# An antibody Fv against an Eikenella DUF2442 domain-containing protein

Target sequence: MLHTHTLFRNSNLYKIEFSPSGRDVDLHFTDTITGKNIGRIHCSGILDLILETNQYFDYCDPEDGLFPYFVPELTLTQYAEHAEIMLNAGMFLKITAAQITCIEQAMAD

Starting Fv, with VH and VL each numbered sequentially: VH: EVQLVQSGAEVKKPGESLKISCKGSGYTFTKSLIGWVRQMPGKGLEWMGDIFPGNSDTTYSEKFKVQVTISADKSISTAYLQWSSLKASDTAMYYCAREGAGLAAPFSRALDYWGQGTLVTVSS VL: DIVMTQTPLSLSVTPGQPASISCRSSQSLSAGNFPASLHWYLQKPGQSPQLLIYKVSDRFSGVPDRFSGSGSGTDFTLKISRVEAEDVGVYYCSQSLVTPVTFGQGTKVEIK

Modelled complex:
Amino acid sequence: MLHTHTLFRNSNLYKIEFSPSGRDVDLHFTDTITGKNIGRIHCSGILDLILETNQYFDYCDPEDGLFPYFVPELTLTQYAEHAEIMLNAGMFLKITAAQITCIEQAMAD
Amino acid sequence: EVQLVQSGAEVKKPGESLKISCKGSGYTFTKSLIGWVRQMPGKGLEWMGDIFPGNSDTTYSEKFKVQVTISADKSISTAYLQWSSLKASDTAMYYCAREGAGLAAPFSRALDYWGQGTLVTVSS
Amino acid sequence: DIVMTQTPLSLSVTPGQPASISCRSSQSLSAGNFPASLHWYLQKPGQSPQLLIYKVSDRFSGVPDRFSGSGSGTDFTLKISRVEAEDVGVYYCSQSLVTPVTFGQGTKVEIK
């Protein structure tokens, strides 16, 4: 059964980290207003990864910086044998992986 | 223009503490990772770790994880590298560098702007 | 950790002649259909390193077009089409795909 969820609405993606094997990736998010950690997405067993950028992000103003990317919403779709995450954040990123887990950060202080 | 300005050279004795600084200007400090790179005399470059000043998320190379502390004060656009107890083997040039704010996708963390370096000399 | 191996470690070049530096990673730097997170830096004598090439082949702002990068997977190359006196220094390749970020040993380029 197909299930689609919207996660991390109005967030900032500020870091992308691959595992040493290159088979897993973590995406790290902050709340756009407060700047605090709100969590991460862990993709294990990457099957496909598609990134499309536009020229504004490749030619961004060094003084203004465009990373972290603003993420209006992020969707996670669960399939029978794999999962897919999709975000449109000034760049389009789609990751298909054996498993995708959302790890939410408890608010500190 | 983007600038990273580091604190001046330090001459220290083993066992002393030290905190060196890196002040960023010409960009939004809280929106870019700042990395620290060590260069021992006559040697190559070693990435020590980085910090995202917006939320203080800090990552360390395992080699340096227990040896140094990376921190930032976003109210004054400054990142720090500190030792609680210096060793002679900490004698090196230390650079801060901005990680890839304008080079972000997909996974670029290229060190696009570098500080001038802080020479730390630890000797008896 | 991903080990980055540069060859040669030292290079003497006649001015105006080409130079080529090889960088090999201990594992693939590919991530899906994107250019590898492989970068080149130059450290001129007495200076901080400076970014030359990012994402294999993209020249950073202000870098002359005599510098070019190429490669994929585990094998990458920096080429200088005509070496000038200002190009002397130590060249480093680096990967930023996997934490920790790692550098090659450096290639010292000198003028004959």

All structures and binding effects here are computed and would need confirming by experiment.

## 1. VH F107→L

The VH F107→L change seems to hurt predicted binding. In the starting design, this CDR-H3 phenylalanine rests against target I16, F18 and L49, a hydrophobic patch formed by strands. Leucine is smaller and lacks the flat ring, so it may cover that patch less well, though the candidate cannot be placed reliably enough to tell. The start remains the running best.

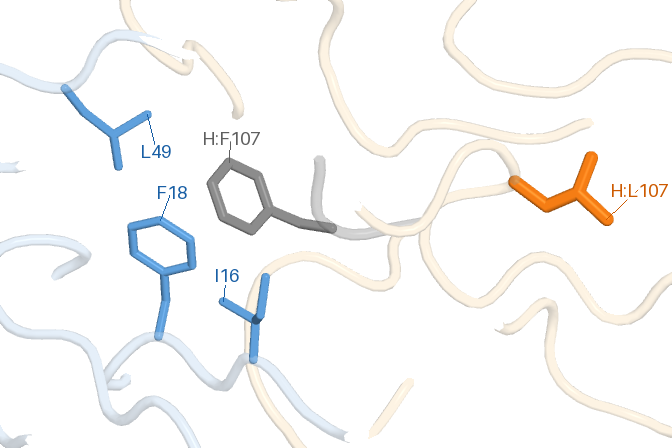
VH F107→L overlaid on the earlier pose, with the old side chain gray, the new one orange and target I16, F18 and L49 blue. Here and below, any dashes link polar atoms that lie close in one sampled model; the description keeps to bonds found in a majority of the models.

## 2. VL F34→L

The VL F34→L change is predicted to help binding. The CDR-L1 phenylalanine lies across target L49, I50 and L51, and leucine keeps L49 and L51. Next door, VL N33 gains a backbone-to-backbone hydrogen bond with target L49. Farther off, VH L103 meets target D58, and the VH A104 backbone bonds to target Y69. The smaller side chain may let the loop settle closer to the target strand. This candidate becomes the running best.

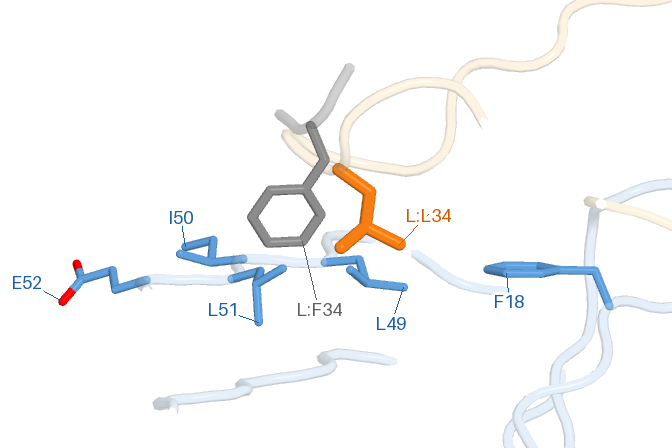
VL F34→L beside target F18, L49, I50 and L51.

## 3. VH P106→E

Against the running best, VH P106→E likely loses heavily on binding. This CDR-H3 proline now sits against target K15, I16 and Y69, while the glutamate candidate has no dependable pose. Despite the nearby lysine, the mutation probably costs twice, freeing a constrained backbone and pushing a charge against largely nonpolar surface.

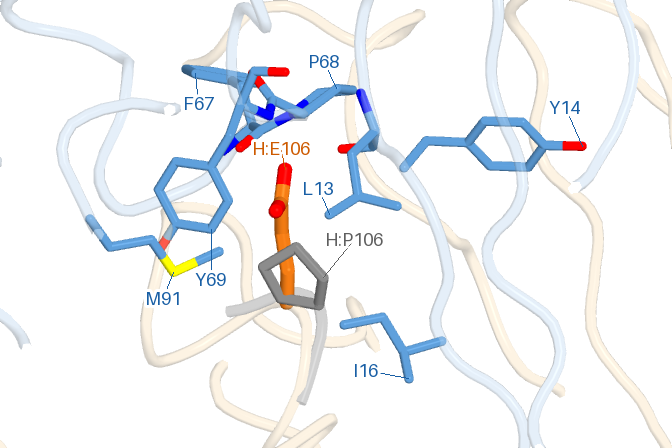
VH P106→E overlaid on the earlier pose, near target I16, F67 and Y69.

## 4. VH R109→L

After VH R109→L, the Fv likely binds as before. The CDR-H3 arginine only grazes target I16, whereas leucine leans on target F67. That pairing is chemically reasonable, but it brings no evident advantage, and arginine stays.

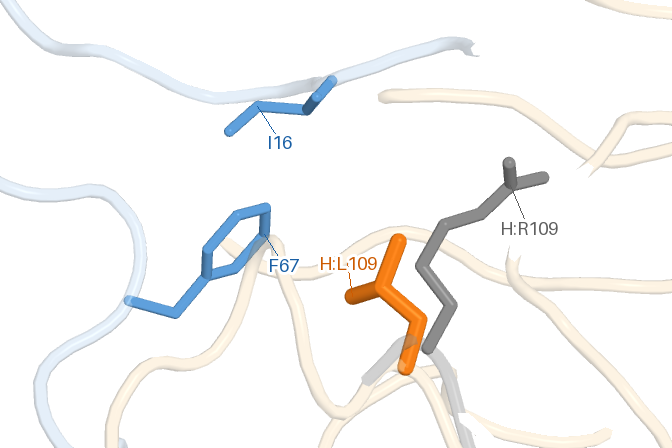
VH R109→L with target I16 and F67.

## 5. VH K31→D/N55→Y/D57→Q and VL N33→Y

The model suggests that VH K31→D/N55→Y/D57→Q with VL N33→Y leaves affinity far lower than before. In the running best, VH K31 rests on target P68, VH N55 and D57 hydrogen-bond to target Y14, and VH D57 forms a salt bridge with target K15. VL N33 bonds to the target backbone at L49 and L51.

The new contacts cannot be assigned with confidence. Glutamine removes the charge needed for the salt bridge, and the tyrosines may crowd sites suited to asparagine, but no single mutation can be blamed.

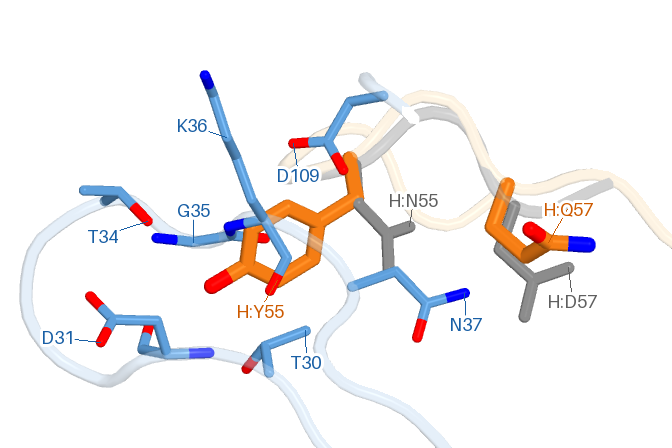
VH N55→Y/D57→Q overlaid on the earlier pose, near target T30, G35, K36 and N37.

## 6. VH A104→V

The VH A104→V change seems to do nothing for predicted binding. Alanine in this CDR-H3 position hydrogen-bonds to target Y69 through its backbone. Valine instead nestles against that tyrosine, and VH N55 picks up target T30. The exchange appears roughly even, so alanine is kept.

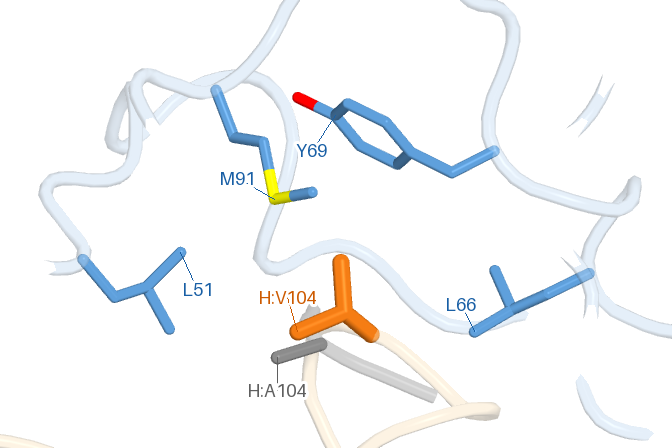
VH A104→V among target L51, L66, Y69 and M91.

## 7. VH G54→F/D57→N/L103→I/P106→A

The VH G54→F/D57→N/L103→I/P106→A change is predicted to hurt binding badly. In CDR-H2, G54 skims target G35, and D57 engages target Y14 and K15. In CDR-H3, L103 lies against the target's helical F57 and D58, and P106 against target K15, I16 and Y69.

No trustworthy pose emerges. Added bulk, lost charge, altered branching and a looser loop could each contribute. VH D57 and P106 are also replaced in earlier large losses, which is suggestive but isolates neither here.

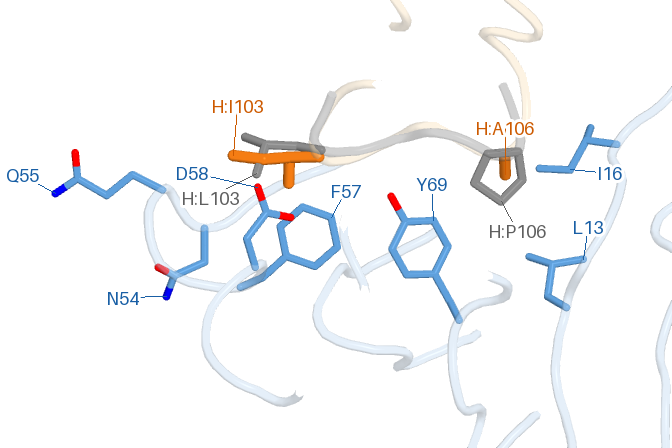
VH L103→I/P106→A overlaid on the earlier pose, near target I16, F57, D58 and Y69.

## 8. VH L33→F

Against the running best, VH L33→F likely wins on binding. The CDR-H1 leucine reaches only target K15, while phenylalanine spans Y14 as well. A broad ring plausibly fits better against the tyrosine and the aliphatic stem of the lysine.

Elsewhere, VH N55 gains packing with target Y14 and a hydrogen bond to target N37, and VL Y54 meets target Y59. Hydrogen bonds from VH T59 to target K15 and from VH A104 to target Y69 disappear. The mutation is carried forward.

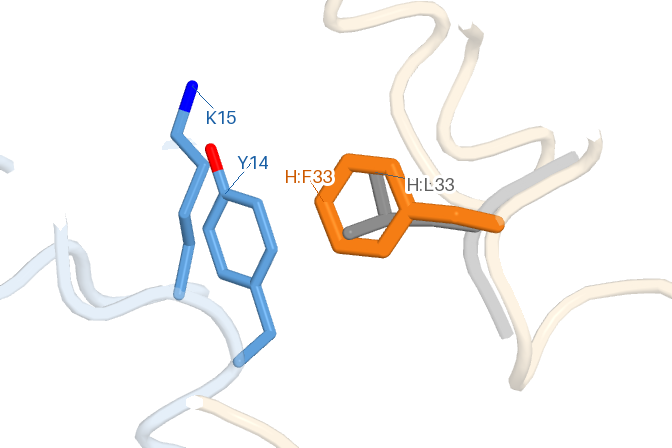
VH L33→F beside target Y14 and K15.

## 9. VH Y27→E

After VH Y27→E, the Fv likely binds much as it did. The CDR-H1 tyrosine only brushes target P62 and E63, and glutamate finds no lasting partner. The contact between VL Y54 and target Y59 also goes, suggesting that neither tyrosine of the Fv contributes much in this pose. The running best is unchanged.

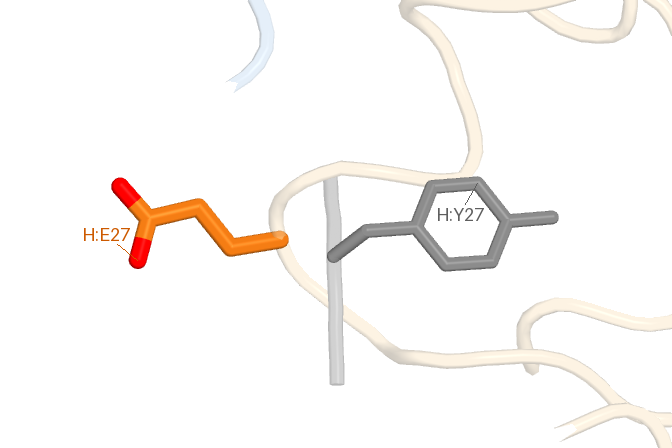
VH Y27→E with the old binder overlaid on the new pose and no target residue close enough to draw.

## 10. VH Y27→W/S32→G/N55→Y and VL Q27→Y

The model suggests that VH Y27→W/S32→G/N55→Y with VL Q27→Y lowers affinity. VH W27 reaches target L66, which VH G32, like the serine, hardly meets. VH Y55 lies against target Y14, T30 and G35 and bonds to T30, but gives up the asparagine's hydrogen bonds to target Y14 and N37. VL Y27 loses the glutamine's bond to the target P20 backbone.

VH K31 gains a salt bridge with target E63, and VH R98 contacts target L66. The lost hydrogen bonds may outweigh these additions, although the mutations cannot be separated.

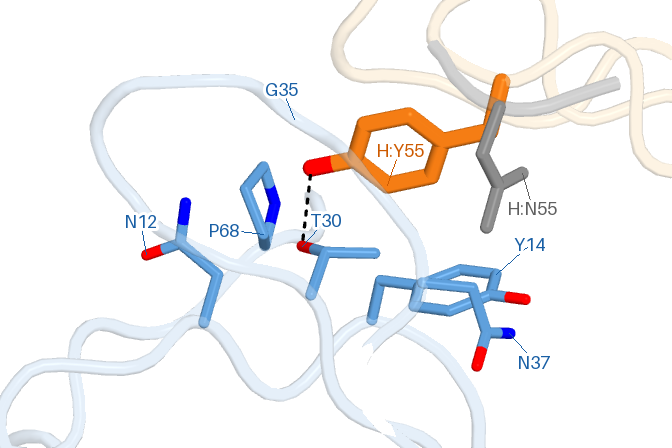
VH N55→Y among target Y14, T30, G35 and N37.

## 11. VH K31→M

The VH K31→M change seems to make no difference to predicted binding. Both side chains lie along target F67 and P68, so the lysine's charge is probably dispensable. The VH A104 backbone regains its bond to target Y69, while VL Y54 leaves target Y59. Lysine is retained.

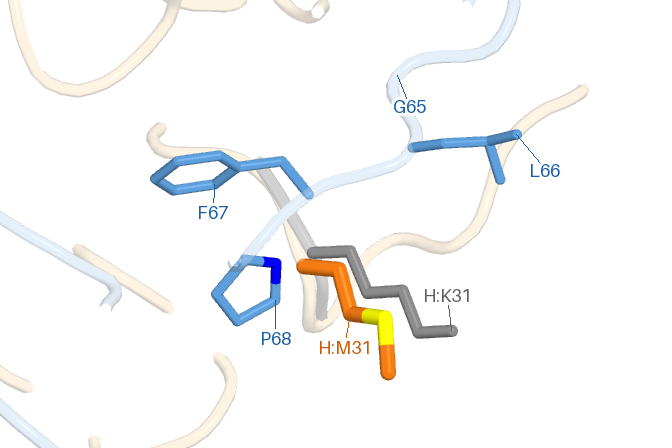
VH K31→M beside target L66, F67 and P68.

## 12. VH S32→R/N55→D/E99→R/R109→S

The VH S32→R/N55→D/E99→R/R109→S change is expected to hurt binding severely. Of the original residues, only VH N55 is well engaged, with target Y14 and N37. VH S32 and R109 make glancing contact with target L66 and K15 respectively, and VH E99 has no consistent target partner.

The candidate cannot be positioned reliably. So much rearranged charge might disturb CDR-H3 itself or the polar contacts around target Y14, but the cause is unresolved.

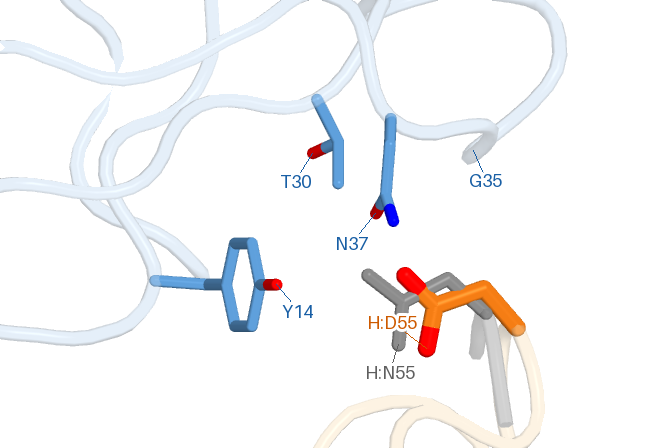
VH N55→D overlaid on the earlier pose, near target Y14, T30, G35 and N37.

## 13. VL L97→W

Against the running best, VL L97→W likely ties on binding. Leucine and tryptophan at this CDR-L3 position both sit on target F18. The larger ring finds no further partner, which may be why it adds nothing, and it is not kept.

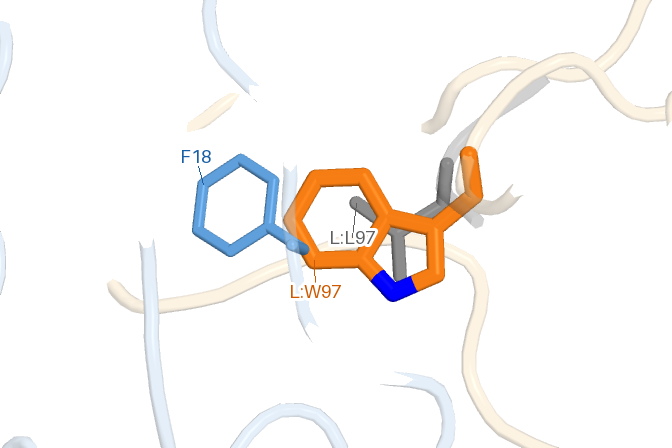
VL L97→W against target F18.

## 14. VH K31→G

After VH K31→G, the Fv likely binds about as tightly as before. Removing the side chain reduces the packing against target F67 and P68 to a faint touch on F67, and VL Y54 again parts from target Y59. Together with the methionine result, this suggests that the lysine lies in the interface without bearing much load. The running best stands.

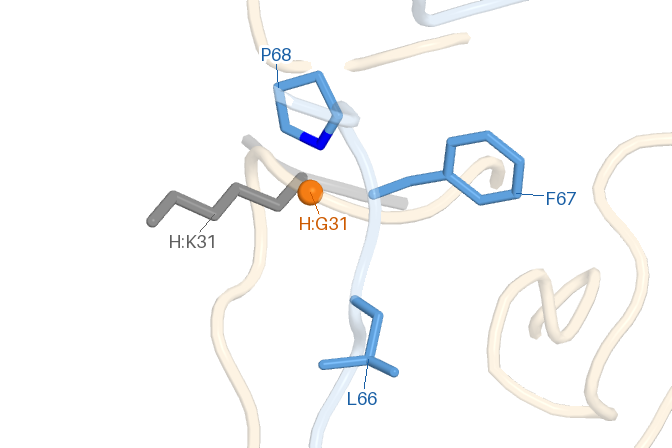
VH K31→G near target L66, F67 and P68.

## 15. VH S32→M/R98→N/A105→M and VL L97→F

The model suggests that VH S32→M/R98→N/A105→M with VL L97→F leaves affinity higher than before. VH M32 trades the serine's marginal contact with target L66 for packing against target P62. In CDR-H3, M105 reaches target C60 and F67, where alanine has no stable contact. VH N98 gives up the arginine's hydrogen bond to the target P62 backbone, VL F97 stays on target F18, and VL Y54 loses target Y59.

Flexible, nonpolar methionines molding to the target loop offer a plausible explanation, but the gain belongs to the whole set, which is carried forward.

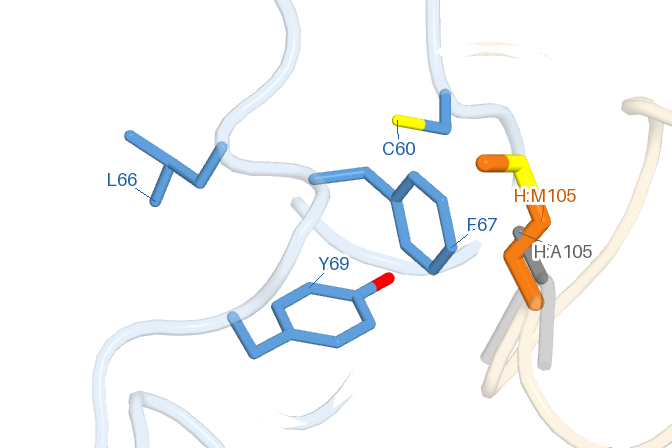
VH A105→M among target C60, L66, F67 and Y69.

## The overall best and what the target favors

Candidate 15 is the overall best, predicted to bind far better than the start. It carries VH S32→M/L33→F/R98→N/A105→M and VL F34→L/L97→F.

Final sequence: VH: EVQLVQSGAEVKKPGESLKISCKGSGYTFTKMFIGWVRQMPGKGLEWMGDIFPGNSDTTYSEKFKVQVTISADKSISTAYLQWSSLKASDTAMYYCANEGAGLAMPFSRALDYWGQGTLVTVSS VL: DIVMTQTPLSLSVTPGQPASISCRSSQSLSAGNLPASLHWYLQKPGQSPQLLIYKVSDRFSGVPDRFSGSGSGTDFTLKISRVEAEDVGVYYCSQSFVTPVTFGQGTKVEIK

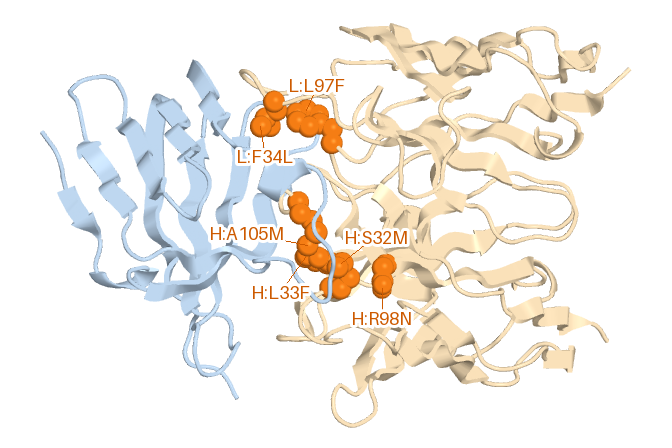
The final complex, with the target pale blue, the binder pale orange and side chains that differ from the start as orange spheres.

The predictions favor hydrophobic cover over target I16, F18, L49 and L51, with size matched to position: phenylalanine over leucine at VH 107, but the reverse at VL 34, where neighboring VL N33 pairs with the target backbone. VL 97 accepts nonpolar side chains of several sizes. Proline suits VH 106, which ends up against target I16, F67 and Y69 and bonds to the I16 backbone.

Around target Y14 and K15, the favored arrangement combines aromatics at VH 33 and 52 with short polar partners, asparagine at VH 55 and aspartate at VH 57. Target C60, P62 and F67 appear to welcome methionines at VH 32 and 105, though these are tested only in combination.

The predictions argue against glutamate at VH 106 and against combined mutations that replace VH N55 or D57. They give little reason to pursue contacts for their own sake, since single mutations at VH 31, 104 and 109 alter the contacts without shifting expected affinity.